Fitting a nanobody to the strands and helices of a PqqD protein

A site built from exposed strands beside helices poses a double chemical problem: a binder must cover nonpolar side chains while compensating the polar groups it cuts off from water. Here the site belonged to a PqqD family protein from Deinococcus, and the binder was a nanobody. Every effect described rests on a computed assessment of a predicted interface, so neither structures nor outcomes were measured.

The target sequence was: MNQKYEVNPDVLVTDLDDELALLDPHTSRMYTLNAVGRAIWQALRVGGKREDQLVQVVTQEFDVAASQAQADIRTLLGDLDREGLVRRV

The starting nanobody was: QVQLVESGGGLVQAGGSLRLSCAASRRGGRIIAMAWFRQAPGKEREFVAKINLPFNYPTYGDSVKGRFTISRDNAEYLVYLQMDSLKPEDTAVYYCAAQILGGGVLSPGDEYYWGQGTQVTVSS

Co-folded model of the target and the binder:
Amino acid sequence: MNQKYEVNPDVLVTDLDDELALLDPHTSRMYTLNAVGRAIWQALRVGGKREDQLVQVVTQEFDVAASQAQADIRTLLGDLDREGLVRRV
Amino acid sequence: QVQLVESGGGLVQAGGSLRLSCAASRRGGRIIAMAWFRQAPGKEREFVAKINLPFNYPTYGDSVKGRFTISRDNAEYLVYLQMDSLKPEDTAVYYCAAQILGGGVLSPGDEYYWGQGTQVTVSS
């Protein structure tokens, strides 16, 4: 799949210790991302990324198998897209 | 678990002001937002104001915009609701509420924990 994702630029972001807090100012809903999700979010903020590119980011930074990272990233991107926090490009 | 204690309710004349306080304490999780709701007799609970603590970002219900101000103590889970230009229709039980984030990779903050409520009565 060649699908790329990028962050929704309207989402407000701040740190919560080793996690990341996100705020959708249109809905007033707030979300957190753990350390792995934070790394994924920060990679997406630099520019559009495919799933396989994000797997590389996660496996380079965290002690996790590539197959597990791929599954987790797929789930997270689906959740972020459903919530409008990222968009497909 | 969150414990919420409201204070500052009472009787006030129309056009007057009142300040509510809410102190929150917790045994786990992180409180990410605190809010005020109100319920008048025979009506459904109505959103009044919310502050997203990590962002210090307030939002207000339409019926109170420009008259009410939510604020927080920087060092505590302590929030205030300053109510100005009070009207008889503001008469209600005011509930403090807190949102705690759950676990997981992406955790929305949708669940509220509720205080016992404090009565505000605005006489005409």
């Amino acid at each position: 799949m060649n699908q790329k994702y990028e962050v929704n630029p309207d989402v407000l972001v701040t740190d919560l210790d080793d996690e990341l807090a996100l705020l959708d100012p249109h809905t007033s809903r707030m979300y957190t991302l753990n350390a792995v999700g934070r790394a994924i979010w920060q990679a997406l903020r630099v520019g559009g990324k495919r799933e396989d590119q994000l797997v590389q980011v996660v496996t380079q930074e965290f002690d996790v198998a590539a197959s597990q990272a791929q599954a987790d990233i797929r789930t997270l991107l689906g959740d972020l897209d459903r919530e409008g926090l990222v968009r497909r490009v | 678990q969150v414990q919420l204690v409201e204070s500052g309710g009472g009787l006030v004349q129309a056009g007057g002001s009142l300040r509510l306080s809410c102190a929150a304490s917790r045994r786990g999780g992180r409180i990410i937002a605190m809010a005020w709701f109100r319920q008048a007799p025979g009506k459904e609970r109505e959103f009044v104001a919310k502050i997203n603590l990590p962002f210090n970002y307030p939002t207000y219900g339409d019926s109170v915009k420009g008259r009410f101000t939510i604020s927080r103590d920087n060092a505590e889970y302590l929030v205030y609701l300053q109510m100005d230009s009070l009207k008889p229709e503001d008469t209600a039980v005011y509930y403090c509420a807190a949102q705690i984030l759950g676990g997981g990779v992406l955790s929305p903050g949708d669940e509220y924990y509720w205080g016992q409520g404090t009565q505000v009565t605005v006489s005409s």

Numbering ran sequentially along each chain, with no antibody scheme. At the start, the binder's CDR2 laid Phe55 across the target's strands, CDR1 paired Arg30 with target Asp17, and CDR3 ran along target Met30 to Asn34 and reached the helix bearing Leu76. Each round altered the best design so far, the template.

In round 1, the predicted effect of Y57W with S107Q was to strengthen binding. In CDR2, Tyr57 had rested on target Leu12 and Leu23; the larger indole kept both, reached Pro25 and hydrogen-bonded to Ser28. In CDR3, Gln107 lost the serine's backbone bond to target Thr32, and the loop also gave up contacts with target Met30 and Asn34. Tryptophan seemed the likelier contributor, though it was not tested alone. Both substitutions entered the template.

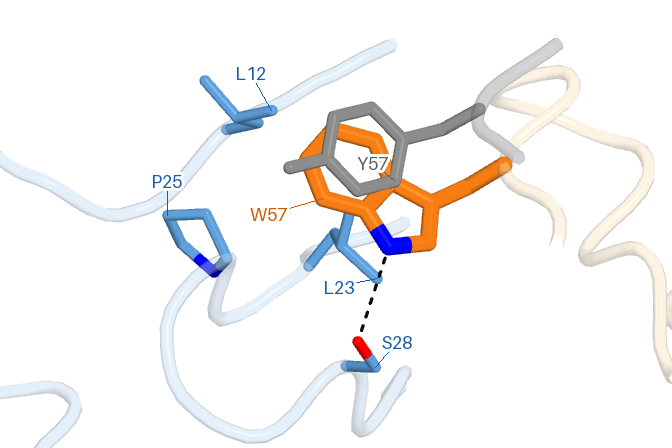
Y57W is shown with the old side chain gray, the new one orange, and target Leu12, Leu23, Pro25 and Ser28 blue. The close-ups each come from a single predicted structure, whose polar contacts are dashed; only those that persist from model to model count as bonds in the text.

Against that template, G109I in round 2 was predicted to lose on binding. Neither glycine nor isoleucine at this CDR3 position held a persistent contact with the target, so the contacts did not explain the loss. Glycine stayed.

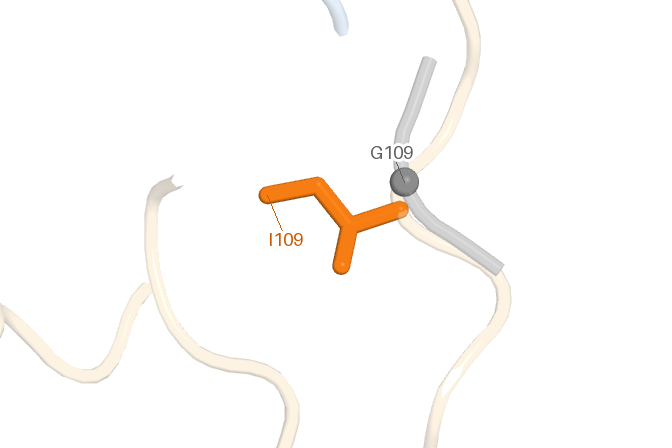
G109I is shown, with no target residue near enough to draw.

The round 3 variant, carrying I32V, N52S, G104L and V105I, was expected to bind less strongly. Val32 in CDR1 still met target Met30, but Ser52 in CDR2 only grazed it and lacked the asparagine's bond to the target Ser28 backbone. In CDR3, Leu104 made little contact, while Ile105 added target Asn34 and Asp72 to its contact with Leu76. No single substitution could be blamed, and none was kept.

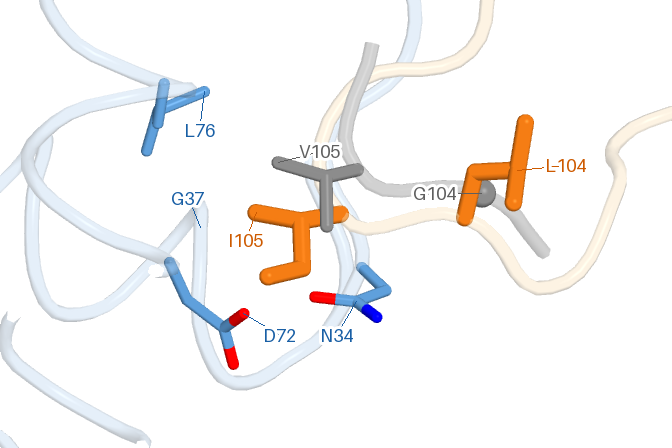
V105I and G104L are shown with target Asn34, Gly37, Asp72 and Leu76.

For F55V with G103Q in round 4, the computed call was much worse. Phe55 had covered target Leu12, Val13, Thr14, Ala21, Leu22, Leu23 and Met30, whereas Gly103 in CDR3 only brushed the surface. The variant could not be placed reliably and was dropped. Valine was plausibly too short for that broad patch, although the glutamine may have contributed.

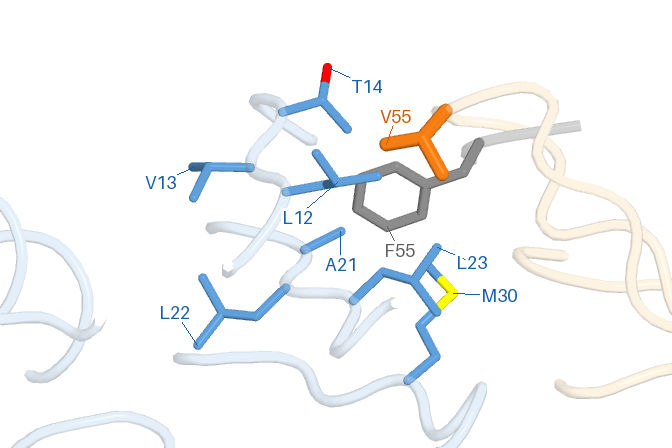
F55V is shown with target Leu12 to Thr14, Ala21 to Leu23, and Met30.

Round 5 brought F55M with L101N, which greatly worsened predicted binding. Methionine is nonpolar but has no rigid, flat face, and the CDR3 asparagine replaced a leucine that had leaned on target Thr32. Either could have mattered, but no dependable arrangement of the complex emerged to show how. The template stood.

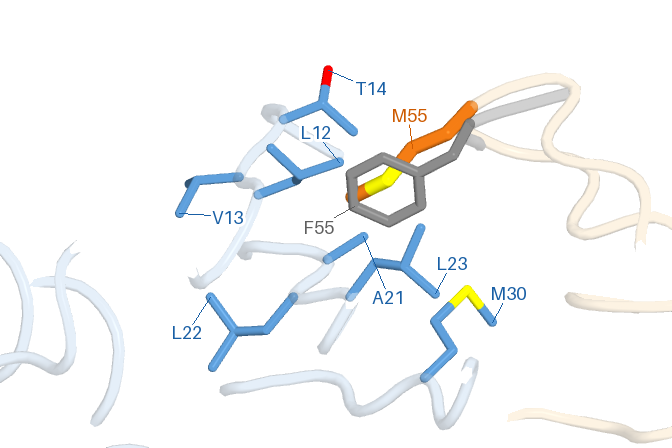
F55M is shown against target Leu12 to Thr14, Ala21 to Leu23, and Met30.

What F55Y and G103T did in round 6 was weaken predicted binding sharply. The docking was again uncertain, and the pair was discarded. Tyrosine preserved the ring, but its hydroxyl may have been hard to accommodate on the largely nonpolar patch. Equally, threonine may have restricted CDR3 where glycine had let it bend.

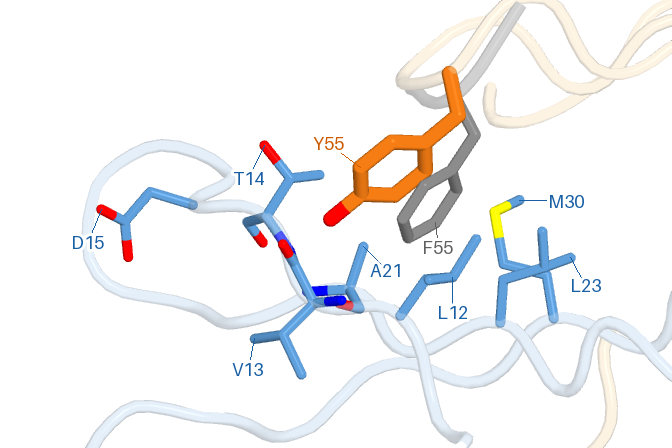
F55Y, laid onto the earlier design's pose, is shown with target Leu12 to Asp15, Ala21, Leu23 and Met30.

Set against the template, R30L with F55G in round 7 lost heavily on computed binding. Leucine could not reproduce the arginine's salt bridge to target Asp17, and glycine left no side chain to cover the strands. With a charge pair and an aromatic contact removed together, the variant found no convincing position and was set aside.

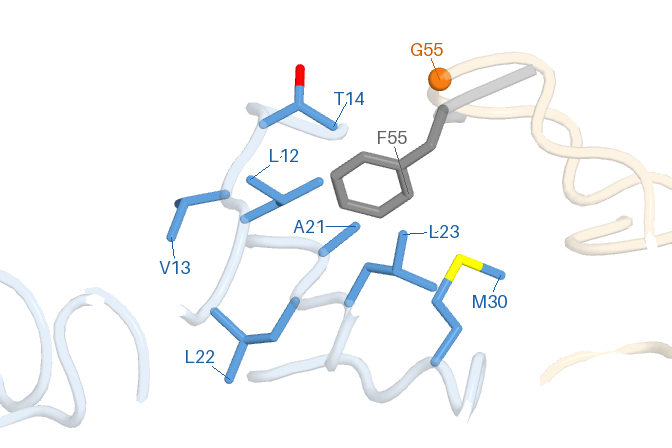
F55G, laid onto the earlier design's pose, is shown with target Leu12 to Thr14, Ala21 to Leu23, and Met30.

The V105L variant of round 8 was predicted to bind more strongly. In the template, Val105 had engaged only target Leu76. Leucine, one carbon longer, also reached Val36 and Asp72, and its backbone bonded to that of target Asn34. Nearby, binder Gly103 gained a hydrogen bond to Asn34 and binder Leu106 settled against Leu76. The extra reach apparently seated this stretch of CDR3 against the helices. Leu105 was carried forward.

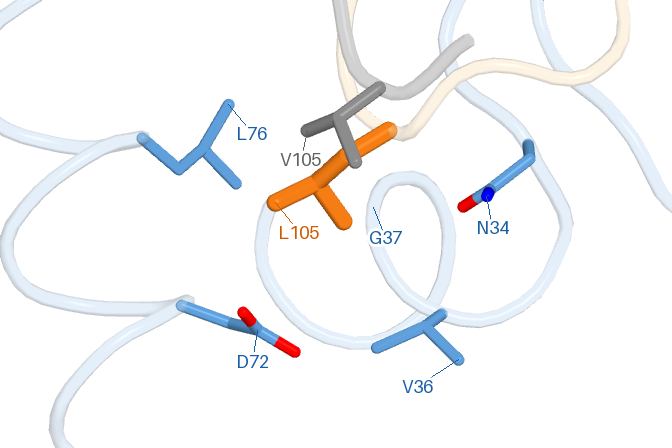
V105L is shown with target Asn34, Val36, Gly37, Asp72 and Leu76.

For G104L alone in round 9, the predicted verdict was much worse. Gly104 had been making a main-chain hydrogen bond with target Asn34. Leucine lost it and merely skimmed target Thr32 and Leu33, while binder Gly103 and Leu105 lost their own bonds to Asn34. This suggested that the loop needed glycine's small size or backbone freedom to approach closely. Gly104 remained.

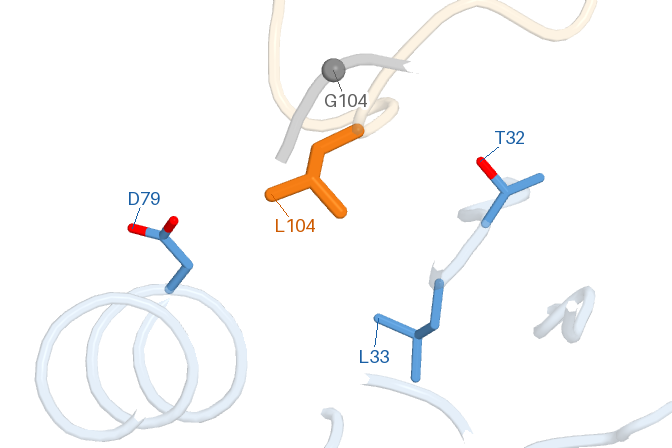
G104L is shown with target Thr32, Leu33 and Asp79, the old binder laid onto the new pose.

Round 10 introduced P58T, which worsened modelled binding. Neither residue at this CDR2 position made lasting contact with the target, yet binder Thr59 left target Ser28, and in CDR3 Gly103 lost its bond to target Asn34 while Gly104 bonded to it differently. Proline may have helped indirectly by constraining the backbone, and it was retained.

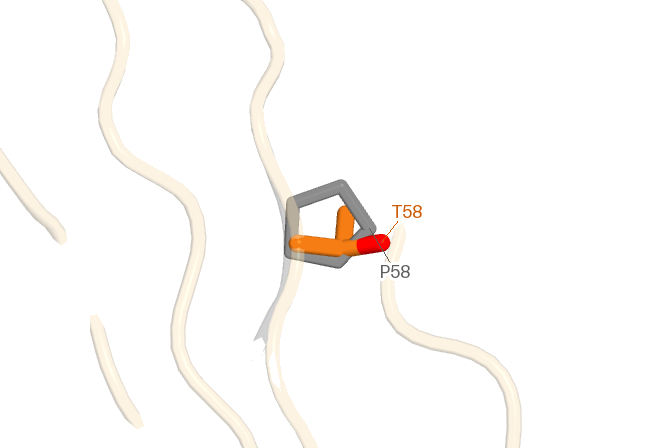
P58T is shown, with no target residue within drawing distance.

In round 11, the combined effect of T59E, L101N, L105G and P108N was to weaken predicted binding. Glu59 still lay against target Ser28, Asn101 hydrogen-bonded to target Glu19 and Thr32, and Asn108 met target Tyr31. Gly105, however, surrendered the leucine's helix contacts and its bond to target Asn34. The new polar contacts apparently did not repay the lost packing, though the effects were not separated. The set was rejected.

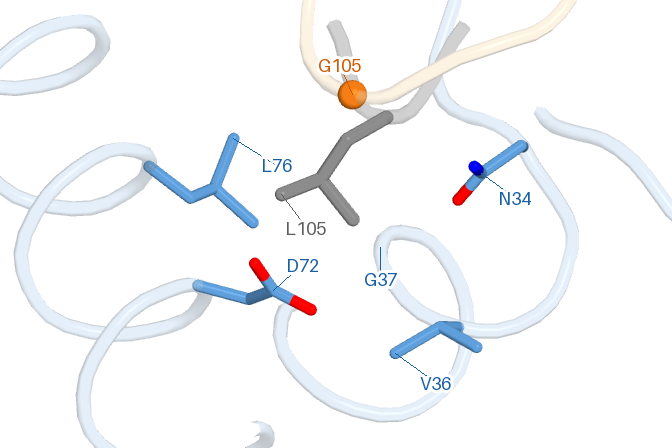
L105G is shown with target Asn34, Val36, Gly37, Asp72 and Leu76.

Compared with the template, L106W with G109V in round 12 was expected to lose on binding. Trp106 kept the leucine's contacts with target Tyr31, Leu33, Leu76 and Leu80, reached Glu83 and hydrogen-bonded to Asp79. Val109 added packing against target Met30 and Tyr31. But binder Gly103 and Gly104 lost their bonds to target Asn34, perhaps because the added bulk shifted the loop. Neither substitution was adopted.

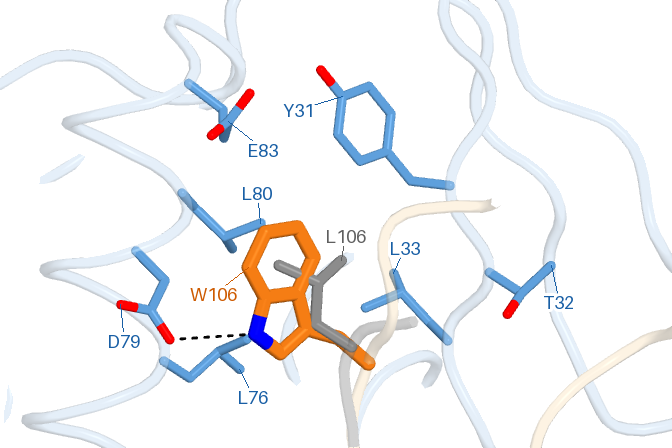
L106W is shown with target Tyr31, Thr32, Leu33, Leu76, Asp79, Leu80 and Glu83.

The variant with W57F and G104L in round 13 was predicted to bind far less strongly. It yielded no trustworthy complex and was abandoned. Phenylalanine lacked the indole NH with which to bond to target Ser28, but G104L had already been very damaging alone, so the cost of the smaller ring remained unknown.

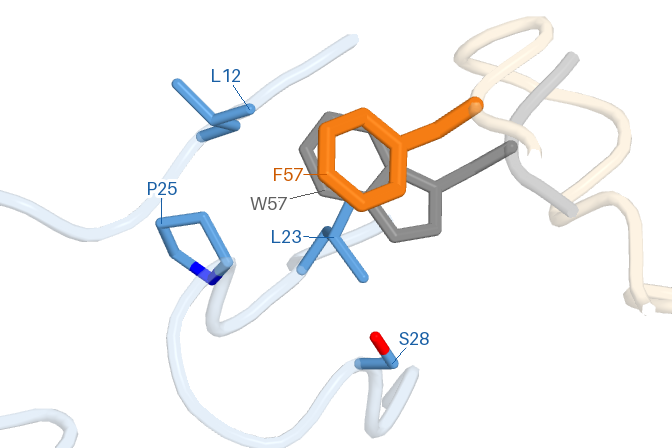
W57F is shown with target Leu12, Leu23, Pro25 and Ser28.

For G29S, I32V, L101S and G109I in round 14, the computed call was better. In CDR1, Ser29 made no stable contact and Val32 preserved the packing against target Met30. In CDR3, Ser101 loosened the contact with target Thr32, and Gln107 lost a hydrogen bond to it. Ile109 kept the glycine's backbone bond to target Met30 and spread its side chain over Met30, Tyr31 and Thr32.

The same isoleucine had hurt in round 2, when position 109 was not held against the strand. Its value may therefore have depended on an already seated loop, or on the accompanying substitutions. All four joined the template.

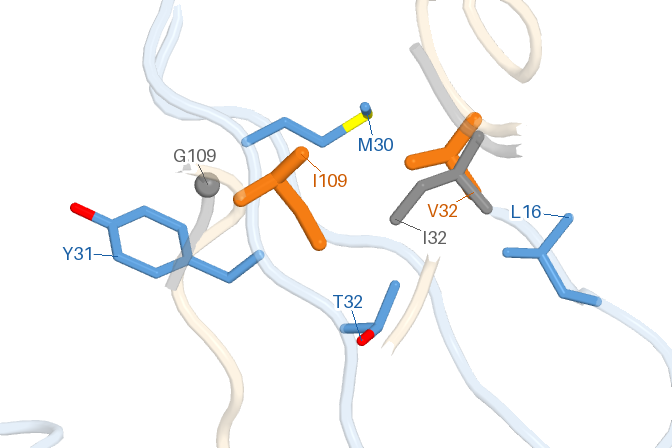
G109I and I32V are shown with target Leu16, Met30, Tyr31 and Thr32.

Round 15 tried L105G with I109E, which greatly worsened expected binding. Gly105 again let go of the helices, Glu109 scarcely reached target Met30, and binder residues 103 to 105 all lost their bonds to target Asn34. A new salt bridge from binder Arg30 to target Glu19 did not compensate. Removing nonpolar support at both ends probably released this segment, and the template was kept.

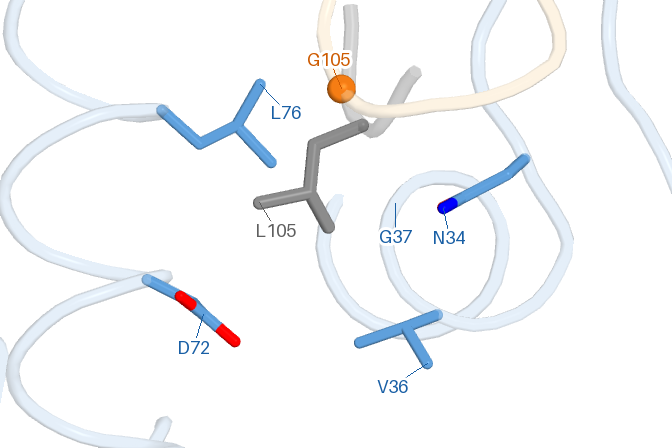
L105G is shown beside target Asn34, Val36, Gly37, Asp72 and Leu76.

What F55L did in round 16 was weaken modelled binding severely. Leucine still touched target Leu12, Val13, Thr14 and Leu23, but no longer Ala21, Leu22 or Met30. Its CDR2 neighbours suffered too, as Asn52 and Trp57 lost their bonds to target Ser28 and Pro54 left Met30. This isolated substitution implied that hydrophobicity was not enough, and that the ring's breadth helped position the whole loop. Phe55 stayed.

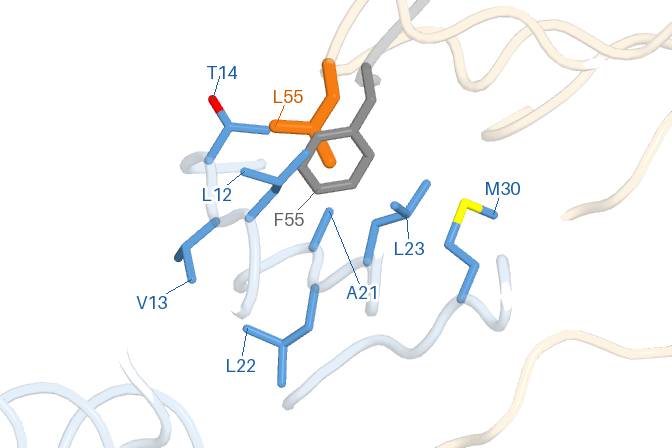
F55L is shown with target Leu12 to Thr14, Ala21 to Leu23, and Met30.

Against the template, N52I with G102S in round 17 was predicted to win on binding. Ile52 gave up the hydrogen bond to the target Ser28 backbone but remained against target Met30, which binder Phe55 now left. Ser102 in CDR3 had no regular partner, although neighbouring Ser101 gained a bond to target Thr32. A nonpolar neighbour may have suited the methionine, or the serine may have adjusted CDR3; the contacts did not settle which. Both were kept.

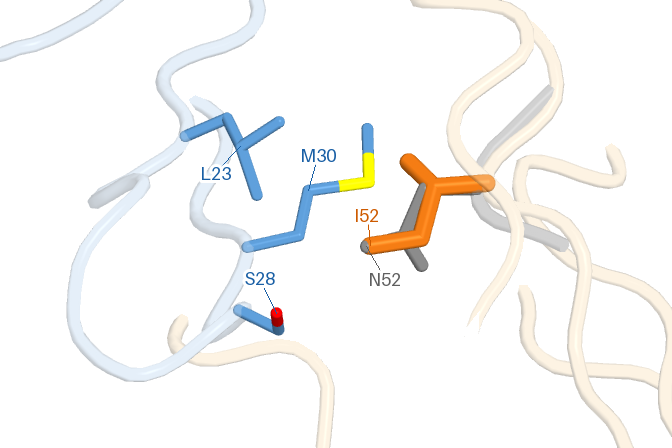
N52I is shown with target Leu23, Ser28 and Met30.

That design was the best overall, with a confidently modelled interface and far better predicted binding than the start. It carried G29S, I32V, N52I, Y57W, L101S, G102S, V105L, S107Q and G109I.

Its sequence was: QVQLVESGGGLVQAGGSLRLSCAASRRGSRIVAMAWFRQAPGKEREFVAKIILPFNWPTYGDSVKGRFTISRDNAEYLVYLQMDSLKPEDTAVYYCAAQISSGGLLQPIDEYYWGQGTQVTVSS

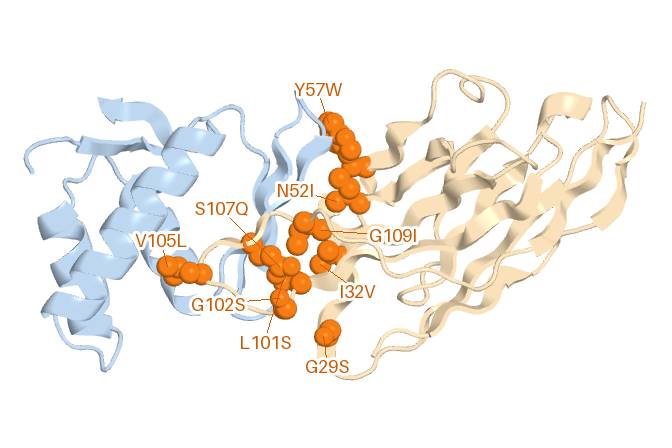
The whole final complex is shown with the target pale blue, the binder pale orange, and side chains that differ from the start as orange spheres.

On the target's strands, the predictions favored broad aromatic cover from CDR2. Binder Phe55 lay over the patch around target Leu12 and Leu23, and every variant replacing it fared much worse, although only leucine was tested alone. Binder Trp57 extended that cover to target Pro25 and Ser28, while nonpolar Val32, Ile52, Pro54 and Ile109 surrounded target Met30. Charge pairs completed the final model, joining binder Arg30 to target Asp17 and binder Asp110 to target Arg29.

From CDR3, the predictions favored a backbone hydrogen-bonded along target Met30, Thr32 and Asn34, with glycines at binder positions 103 and 104 and leucines at 105 and 106 reaching the helices. They argued most directly against shrinking Phe55, putting bulk at 104 or exchanging Pro58 for threonine. Combined substitutions also cast doubt on glycine at 105, tryptophan at 106 and a negative charge at 109. Overall, they favored nonpolar side chains large enough to cover the surface, provided the loop's backbone could still lie against target Asn34.